The target was an Lrp/AsnC family transcriptional regulator from Pseudonocardia: MTGLPVAEVSKAIAEWEASGAIRRYKAVIDWDAVDDDPTSEIVIAFIDVSLAPARGVGFDDVAARIARFDEVRSVHLVSGGHDLRCTVTGRSIRAVSDFVSQKLSTIDRVRATATYFVLKTYKRDGDSFTPAEQDHRLPVTP

The starting binder was a nanobody of 113 residues: QVQLQESGGGLVQAGGSLRLSCAASGNTVSKYSFGWYRQAPGKEREFVAAILINGKTSYADSVKGRFTISRDNAKNTVYLQMNSLKPEDTAVYYCASFSPFYWGQGTQVTVSS

In silico complex, binder last:
Amino acid sequence: MTGLPVAEVSKAIAEWEASGAIRRYKAVIDWDAVDDDPTSEIVIAFIDVSLAPARGVGFDDVAARIARFDEVRSVHLVSGGHDLRCTVTGRSIRAVSDFVSQKLSTIDRVRATATYFVLKTYKRDGDSFTPAEQDHRLPVTP
Amino acid sequence: QVQLQESGGGLVQAGGSLRLSCAASGNTVSKYSFGWYRQAPGKEREFVAAILINGKTSYADSVKGRFTISRDNAKNTVYLQMNSLKPEDTAVYYCASFSPFYWGQGTQVTVSS
């Protein structure tokens, strides 16, 4: 990365950990390679949330409320002003559907939702997820 | 907006079978995910089954092994095959889309003992 001595890099990492700039460490997991149980699945969905306008109140209160649900992996205010995009996980399509109907849609300011179930993940957060038959091939840049 | 029209409901004796149909507007069944929900008298609407665009399905525990969701892209129709019907399956059955989330008008299924 920099050509700096290891001691200087280690000090920078320690400073970032102490300040909270590094929030945590986590593994990147290919769940298709780990969970082979056909009775158990991890379902990912993107949910667009349309909010009713509210005077003097921005989106932060609703977004924070949505972000507190354990099912919710991310919440973003997206361009176009008043709409949020969420990523949600569950153990089944039913679990995601129940979250939408019982928790998300019951929030007063939530006017409408649209759920897009993830059918396959090719790349996420910069990490590629490839089928096993690609083990013998190097990634091809355009 | 997607319009959804359910049909095929009716009265059936316990142990019997029915097939519900959901006709969708706009040549949409091949492009979107759909589901079935039901609402029994005095109860909240509950999930029954879903089918994703790639054919993956999911079912409520109470209907697994008895109900099958399917689709026919040429007819732009989603189906719910209901076998081994029980009185507790009595409900209004709704076809739903997920993107955006809409319900059909519903079709009544009544299972007599």

Residues are numbered sequentially along each chain, without an antibody numbering scheme. All structures and effects described here were computed and may not reflect real binding.

The site comprised a target helix running from I93 to S105, a strand from T113 to F117, and nearby L119. In the binder's CDR3, F98 and F101 formed backbone hydrogen bonds with target T115 and T113. In CDR2, L52, I53 and N54 gathered around target L119, and K56 formed a salt bridge with target E41. Framework residues Y37 and F47 met the helix. Each variant was made from the best design so far, called the parent, and all mutations were in the binder.

The first variant combined N to D at position 54 with F to M at position 101. Judged against the parent, it had diminished predicted binding. N54 had rested on target L119, and F101 had paired with the backbone of T113. The variant could not be docked reliably, so its contacts were unknown. Either a charge beside leucine or the loss of an aromatic ring could have been responsible.

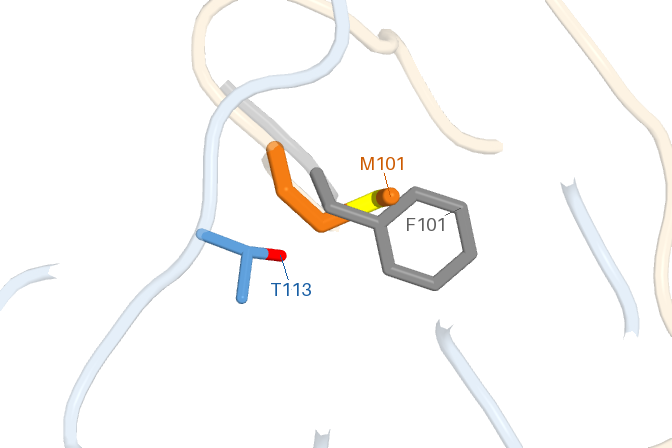
F to M at position 101 near target T113, with the old side chain in gray, the new one in orange and the target in blue. The close-ups each come from a single predicted structure, whose polar contacts are dashed; only those that persist from model to model count as bonds in the text.

The variant with L to Q at position 52 and N to D at position 54 showed poorer predicted binding. L52 had lain against target I93, F117 and L119, a hydrophobic patch that would offer little to polar side chains. Placement was again uncertain, and the two mutations could not be separated.

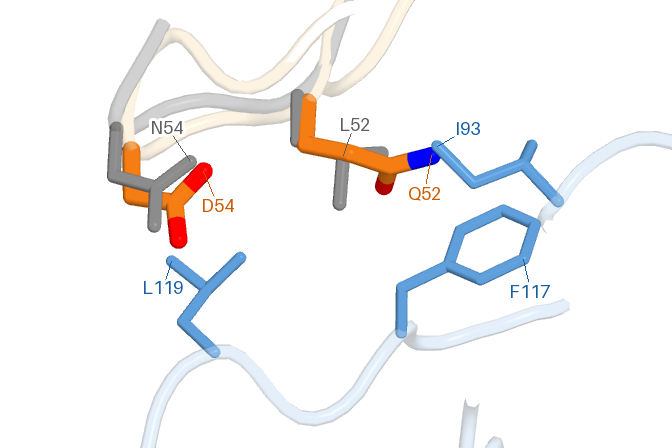
L to Q at position 52 and N to D at position 54, overlaid on the parent's pose with target I93, F117 and L119.

The model estimated that T to L at position 57, in CDR2, diminished binding. T57 had only grazed target I93, and no dependable pose emerged with leucine. The contacts did not explain the loss.

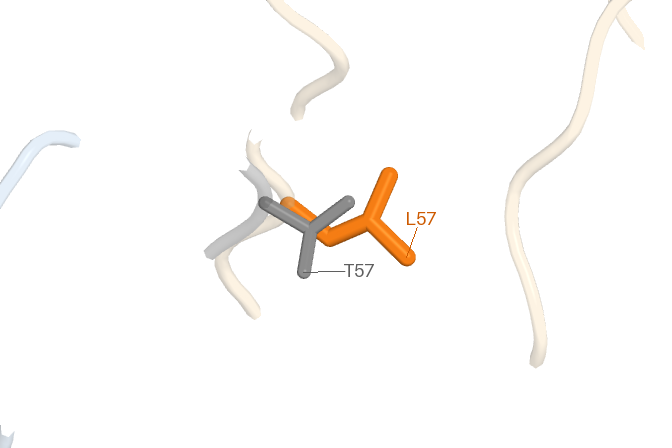
T to L at position 57, with no target residue near enough to be drawn.

With F to H at position 98, the next variant performed worse than the parent in the prediction. F98 had bonded to target T115 through its backbone and leaned on F117. Histidine could in principle keep the backbone bond, so its smaller, more polar ring was the likelier problem, although no clear pose was available to confirm this.

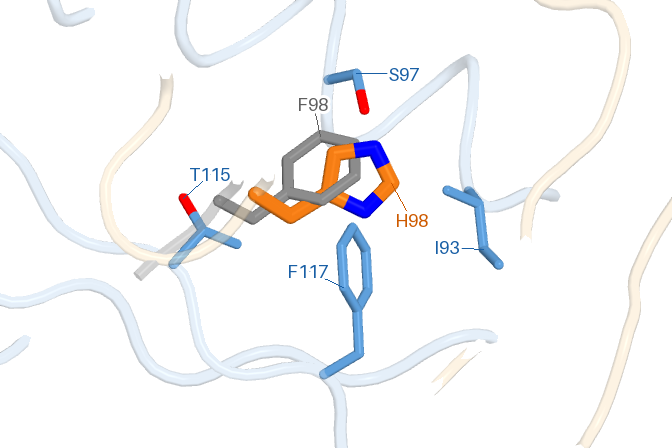
F to H at position 98, with target I93, S97, T115 and F117.

After L to M at position 52, predicted binding was reduced, and the binder's position was unresolved. Methionine is hydrophobic, but longer and more flexible than leucine. Together with the glutamine variant, this suggested that the patch of target I93, F117 and L119 favored leucine's branched shape.

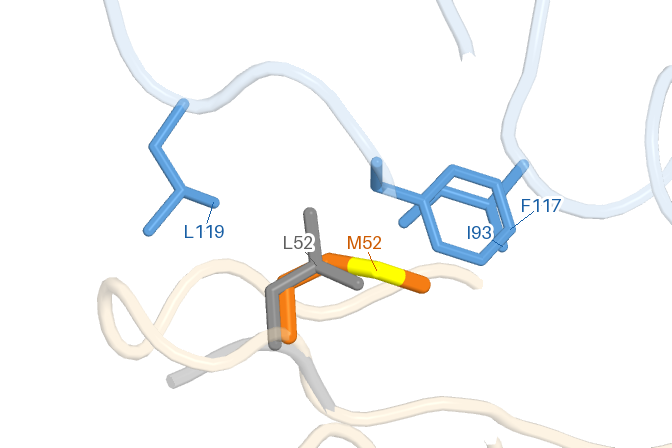
L to M at position 52, overlaid on the parent's pose with target I93, F117 and L119.

Changing I to P at position 53 was predicted to make a far stronger binder. Proline lay against target L119, as isoleucine had. Elsewhere, binder F47 gained contact with S97, while binder N54 left L119. These small shifts hardly explained so large a gain, but proline restricts the backbone and may have held CDR2 in a suitable shape. This variant became the parent.

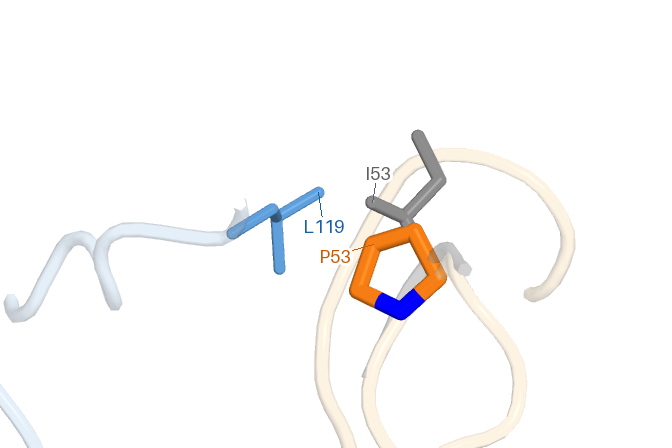
I to P at position 53, beside target L119.

Relative to the new parent, S to K at position 99 greatly diminished predicted binding. S99 had touched target Y116 and hydrogen-bonded to the backbone of T115. The lysine variant had no reliable pose; a long, charged side chain may have been hard to accommodate against the strand.

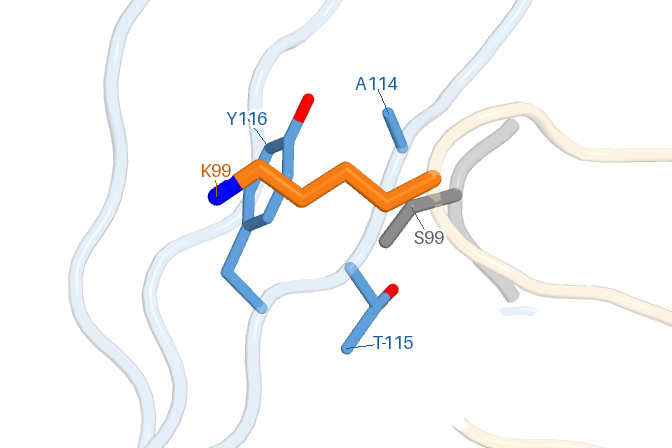
S to K at position 99, overlaid on the parent's pose with target A114, T115 and Y116.

The variant with S to Y at position 58, in CDR2, showed much poorer predicted binding. Serine had sat against target I93, at the start of the helix. The model could not place the variant with confidence, perhaps because the space was too tight for a ring.

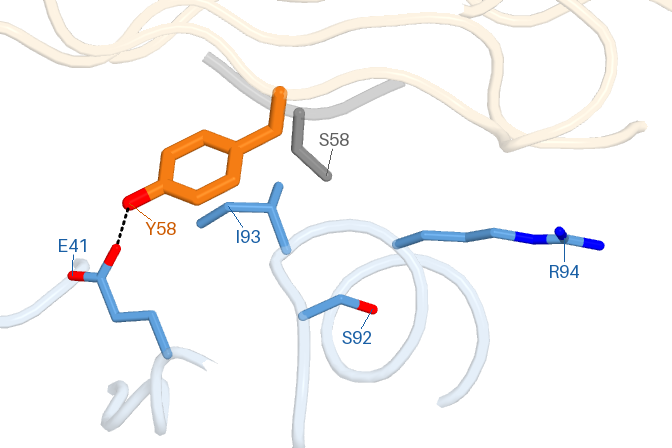
S to Y at position 58, with target E41, S92, I93 and R94.

The model estimated that K to I at position 56, together with S to W at position 99, sharply diminished binding. In this parent K56 only brushed target I93, whereas S99 lay directly against the strand. Tryptophan's bulk was a plausible cause, but with two mutations and no settled pose, neither could be singled out.

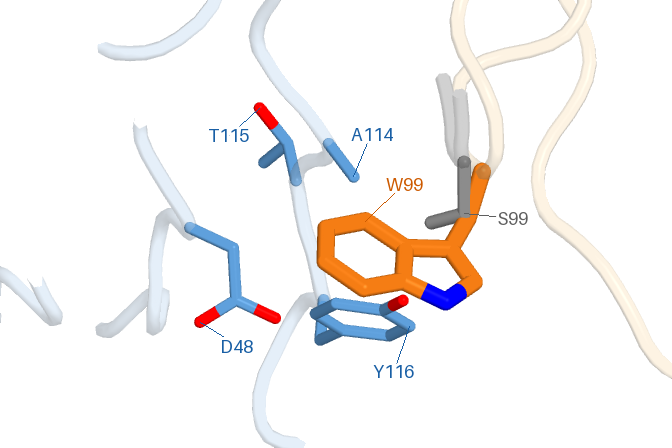
S to W at position 99, overlaid on the parent's pose with target D48, A114, T115 and Y116.

With S to D at position 58, the variant performed better than the parent in the prediction. Aspartate kept serine's contact with target I93 and added hydrogen bonds to S92 and to the backbone of I93 and R94. The first turn of a helix exposes unpaired backbone NH groups, and a short carboxylate is well suited to cap them, which probably explained the gain. Binder D61 also formed a salt bridge with R94, and binder N54 returned to L119. The mutation was carried forward alongside P53.

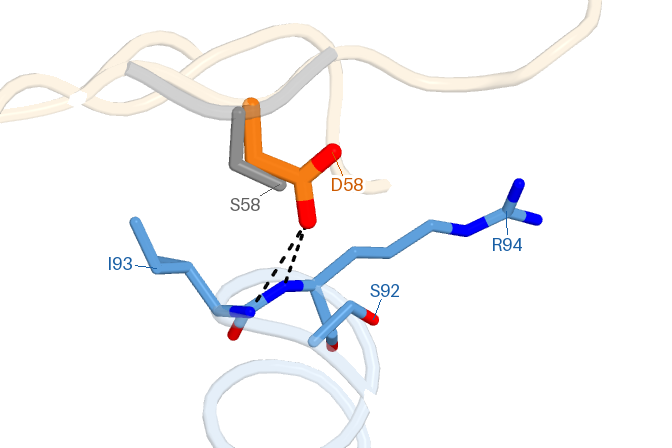
S to D at position 58, with target S92, I93 and R94.

After S to R at position 33, in CDR1, predicted binding was greatly reduced. The small serine had fitted against target F117. No trustworthy pose was found with arginine, which may have crowded this hydrophobic surface or buried a charge there.

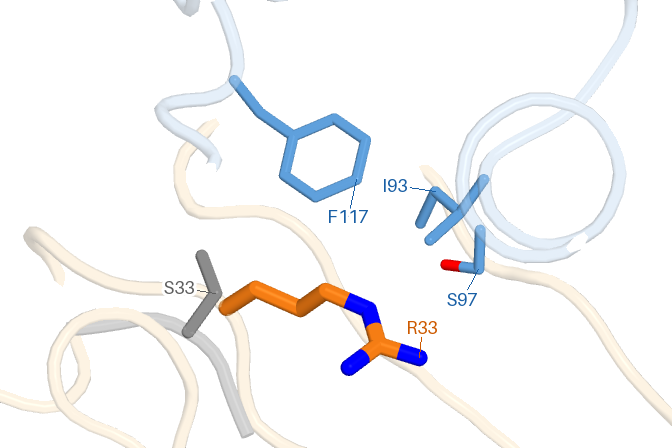
S to R at position 33, with target I93, S97 and F117.

Changing K to R at position 56 was predicted to leave an about equally good binder. Lysine now rested on target I93; arginine kept that contact and added a salt bridge with E41. Exposed ion pairs often contribute little because water competes for both partners, which may have been the case here. The parent kept lysine.

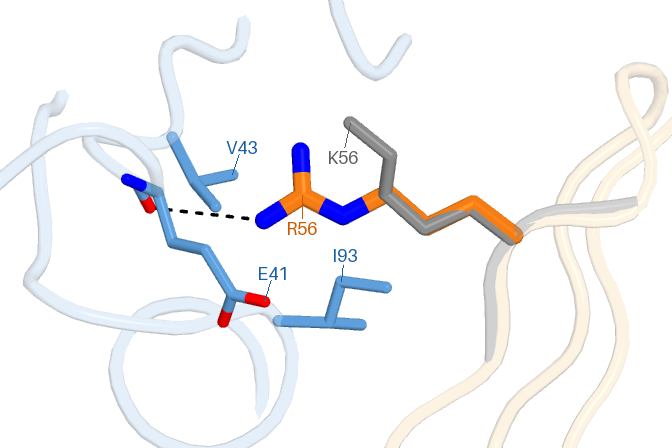
K to R at position 56, with target E41, V43 and I93.

Judged against the parent, P to V at position 53 diminished predicted binding. Proline had been seated on target L119, which valine scarcely reached. Isoleucine had made that contact and also fared worse than proline, so backbone restraint remained a plausible explanation for both comparisons.

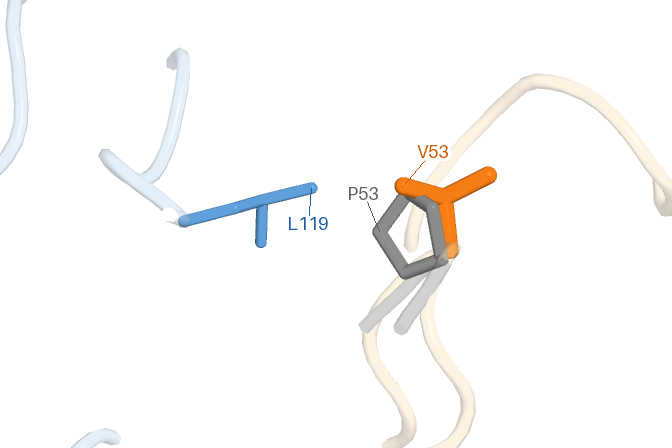
P to V at position 53, beside target L119.

The variant with D to S at position 58 and F to M at position 98 showed poorer predicted binding. Serine still touched target I93 and bonded to the R94 backbone, but lost the bonds to S92 and the I93 backbone. Methionine retained the contacts with T115 and F117 but not S97. The binder also lost the contacts of K56 with I93, D61 with R94, and F101 with V100. Undoing the helix cap could have accounted for the decline, so methionine's own effect was unknown.

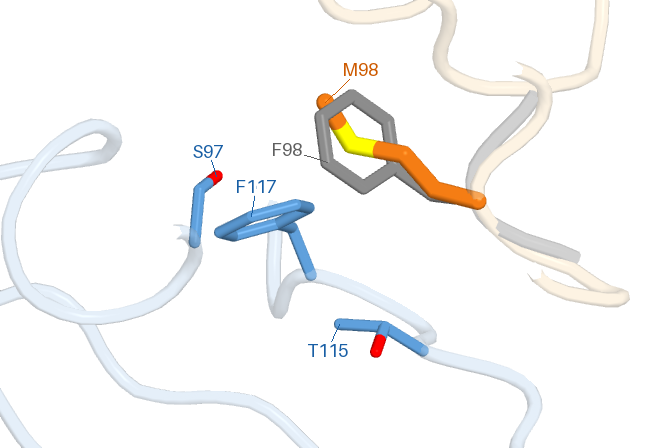
F to M at position 98, with target S97, T115 and F117.

The model estimated that Y to N at position 32, together with S to L at position 99, boosted binding. Position 32, in CDR1, made no consistent target contact with either residue. L99 gave up serine's hydrogen bond to the T115 backbone but still lay against target A114 and Y116. Binder Y37 gained hydrogen bonds to S97 and the D98 backbone, while the D61 salt bridge with R94 disappeared. Leucine may have covered the strand better than serine, without lysine's charge or tryptophan's bulk, although neither mutation was tested alone. Both were kept.

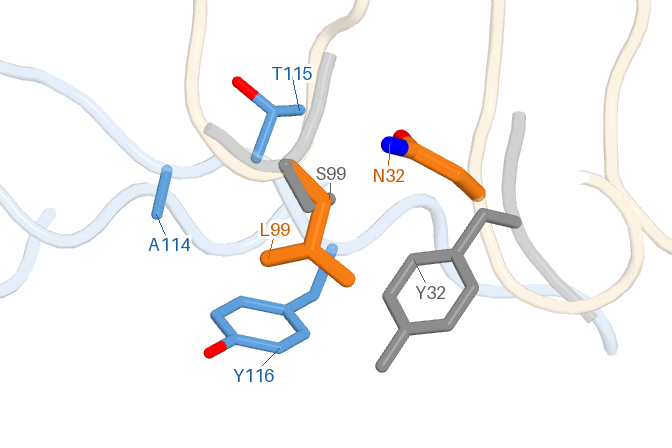
S to L at position 99 and Y to N at position 32, with target A114, T115 and Y116.

This variant, carrying N32, P53, D58 and L99, was the best design overall, with a confidently modelled interface and far better predicted binding than the start: QVQLQESGGGLVQAGGSLRLSCAASGNTVSKNSFGWYRQAPGKEREFVAAILPNGKTDYADSVKGRFTISRDNAKNTVYLQMNSLKPEDTAVYYCASFLPFYWGQGTQVTVSS

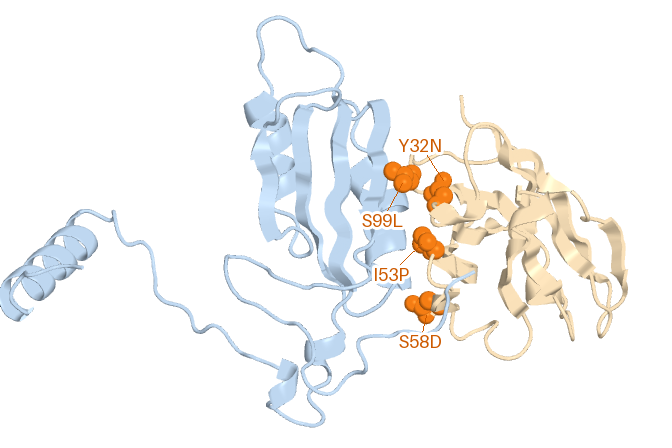
The final complex, with the target in pale blue, the binder in pale orange and the mutated side chains as orange spheres.

For this target, the predictions favored a binder that engaged both strand and helix. Along the strand, they favored phenylalanine at binder position 98 and retention of F101, with their backbones paired to T115 and T113. A medium hydrophobic residue at 99 appeared suitable, though it was tested only alongside N32. The target's I93, F117 and L119 patch was best served by leucine at 52, proline at 53 and a small residue at 33. On the helix, aspartate at 58 capped the first turn, while framework Y37 supplied hydrogen bonds and F47 supplied packing.

The predictions argued against large or positively charged side chains at 33 and 99, tyrosine at 58, histidine at 98, leucine at 57, and either tested replacement for L52. An added salt bridge from position 56 brought no evident benefit.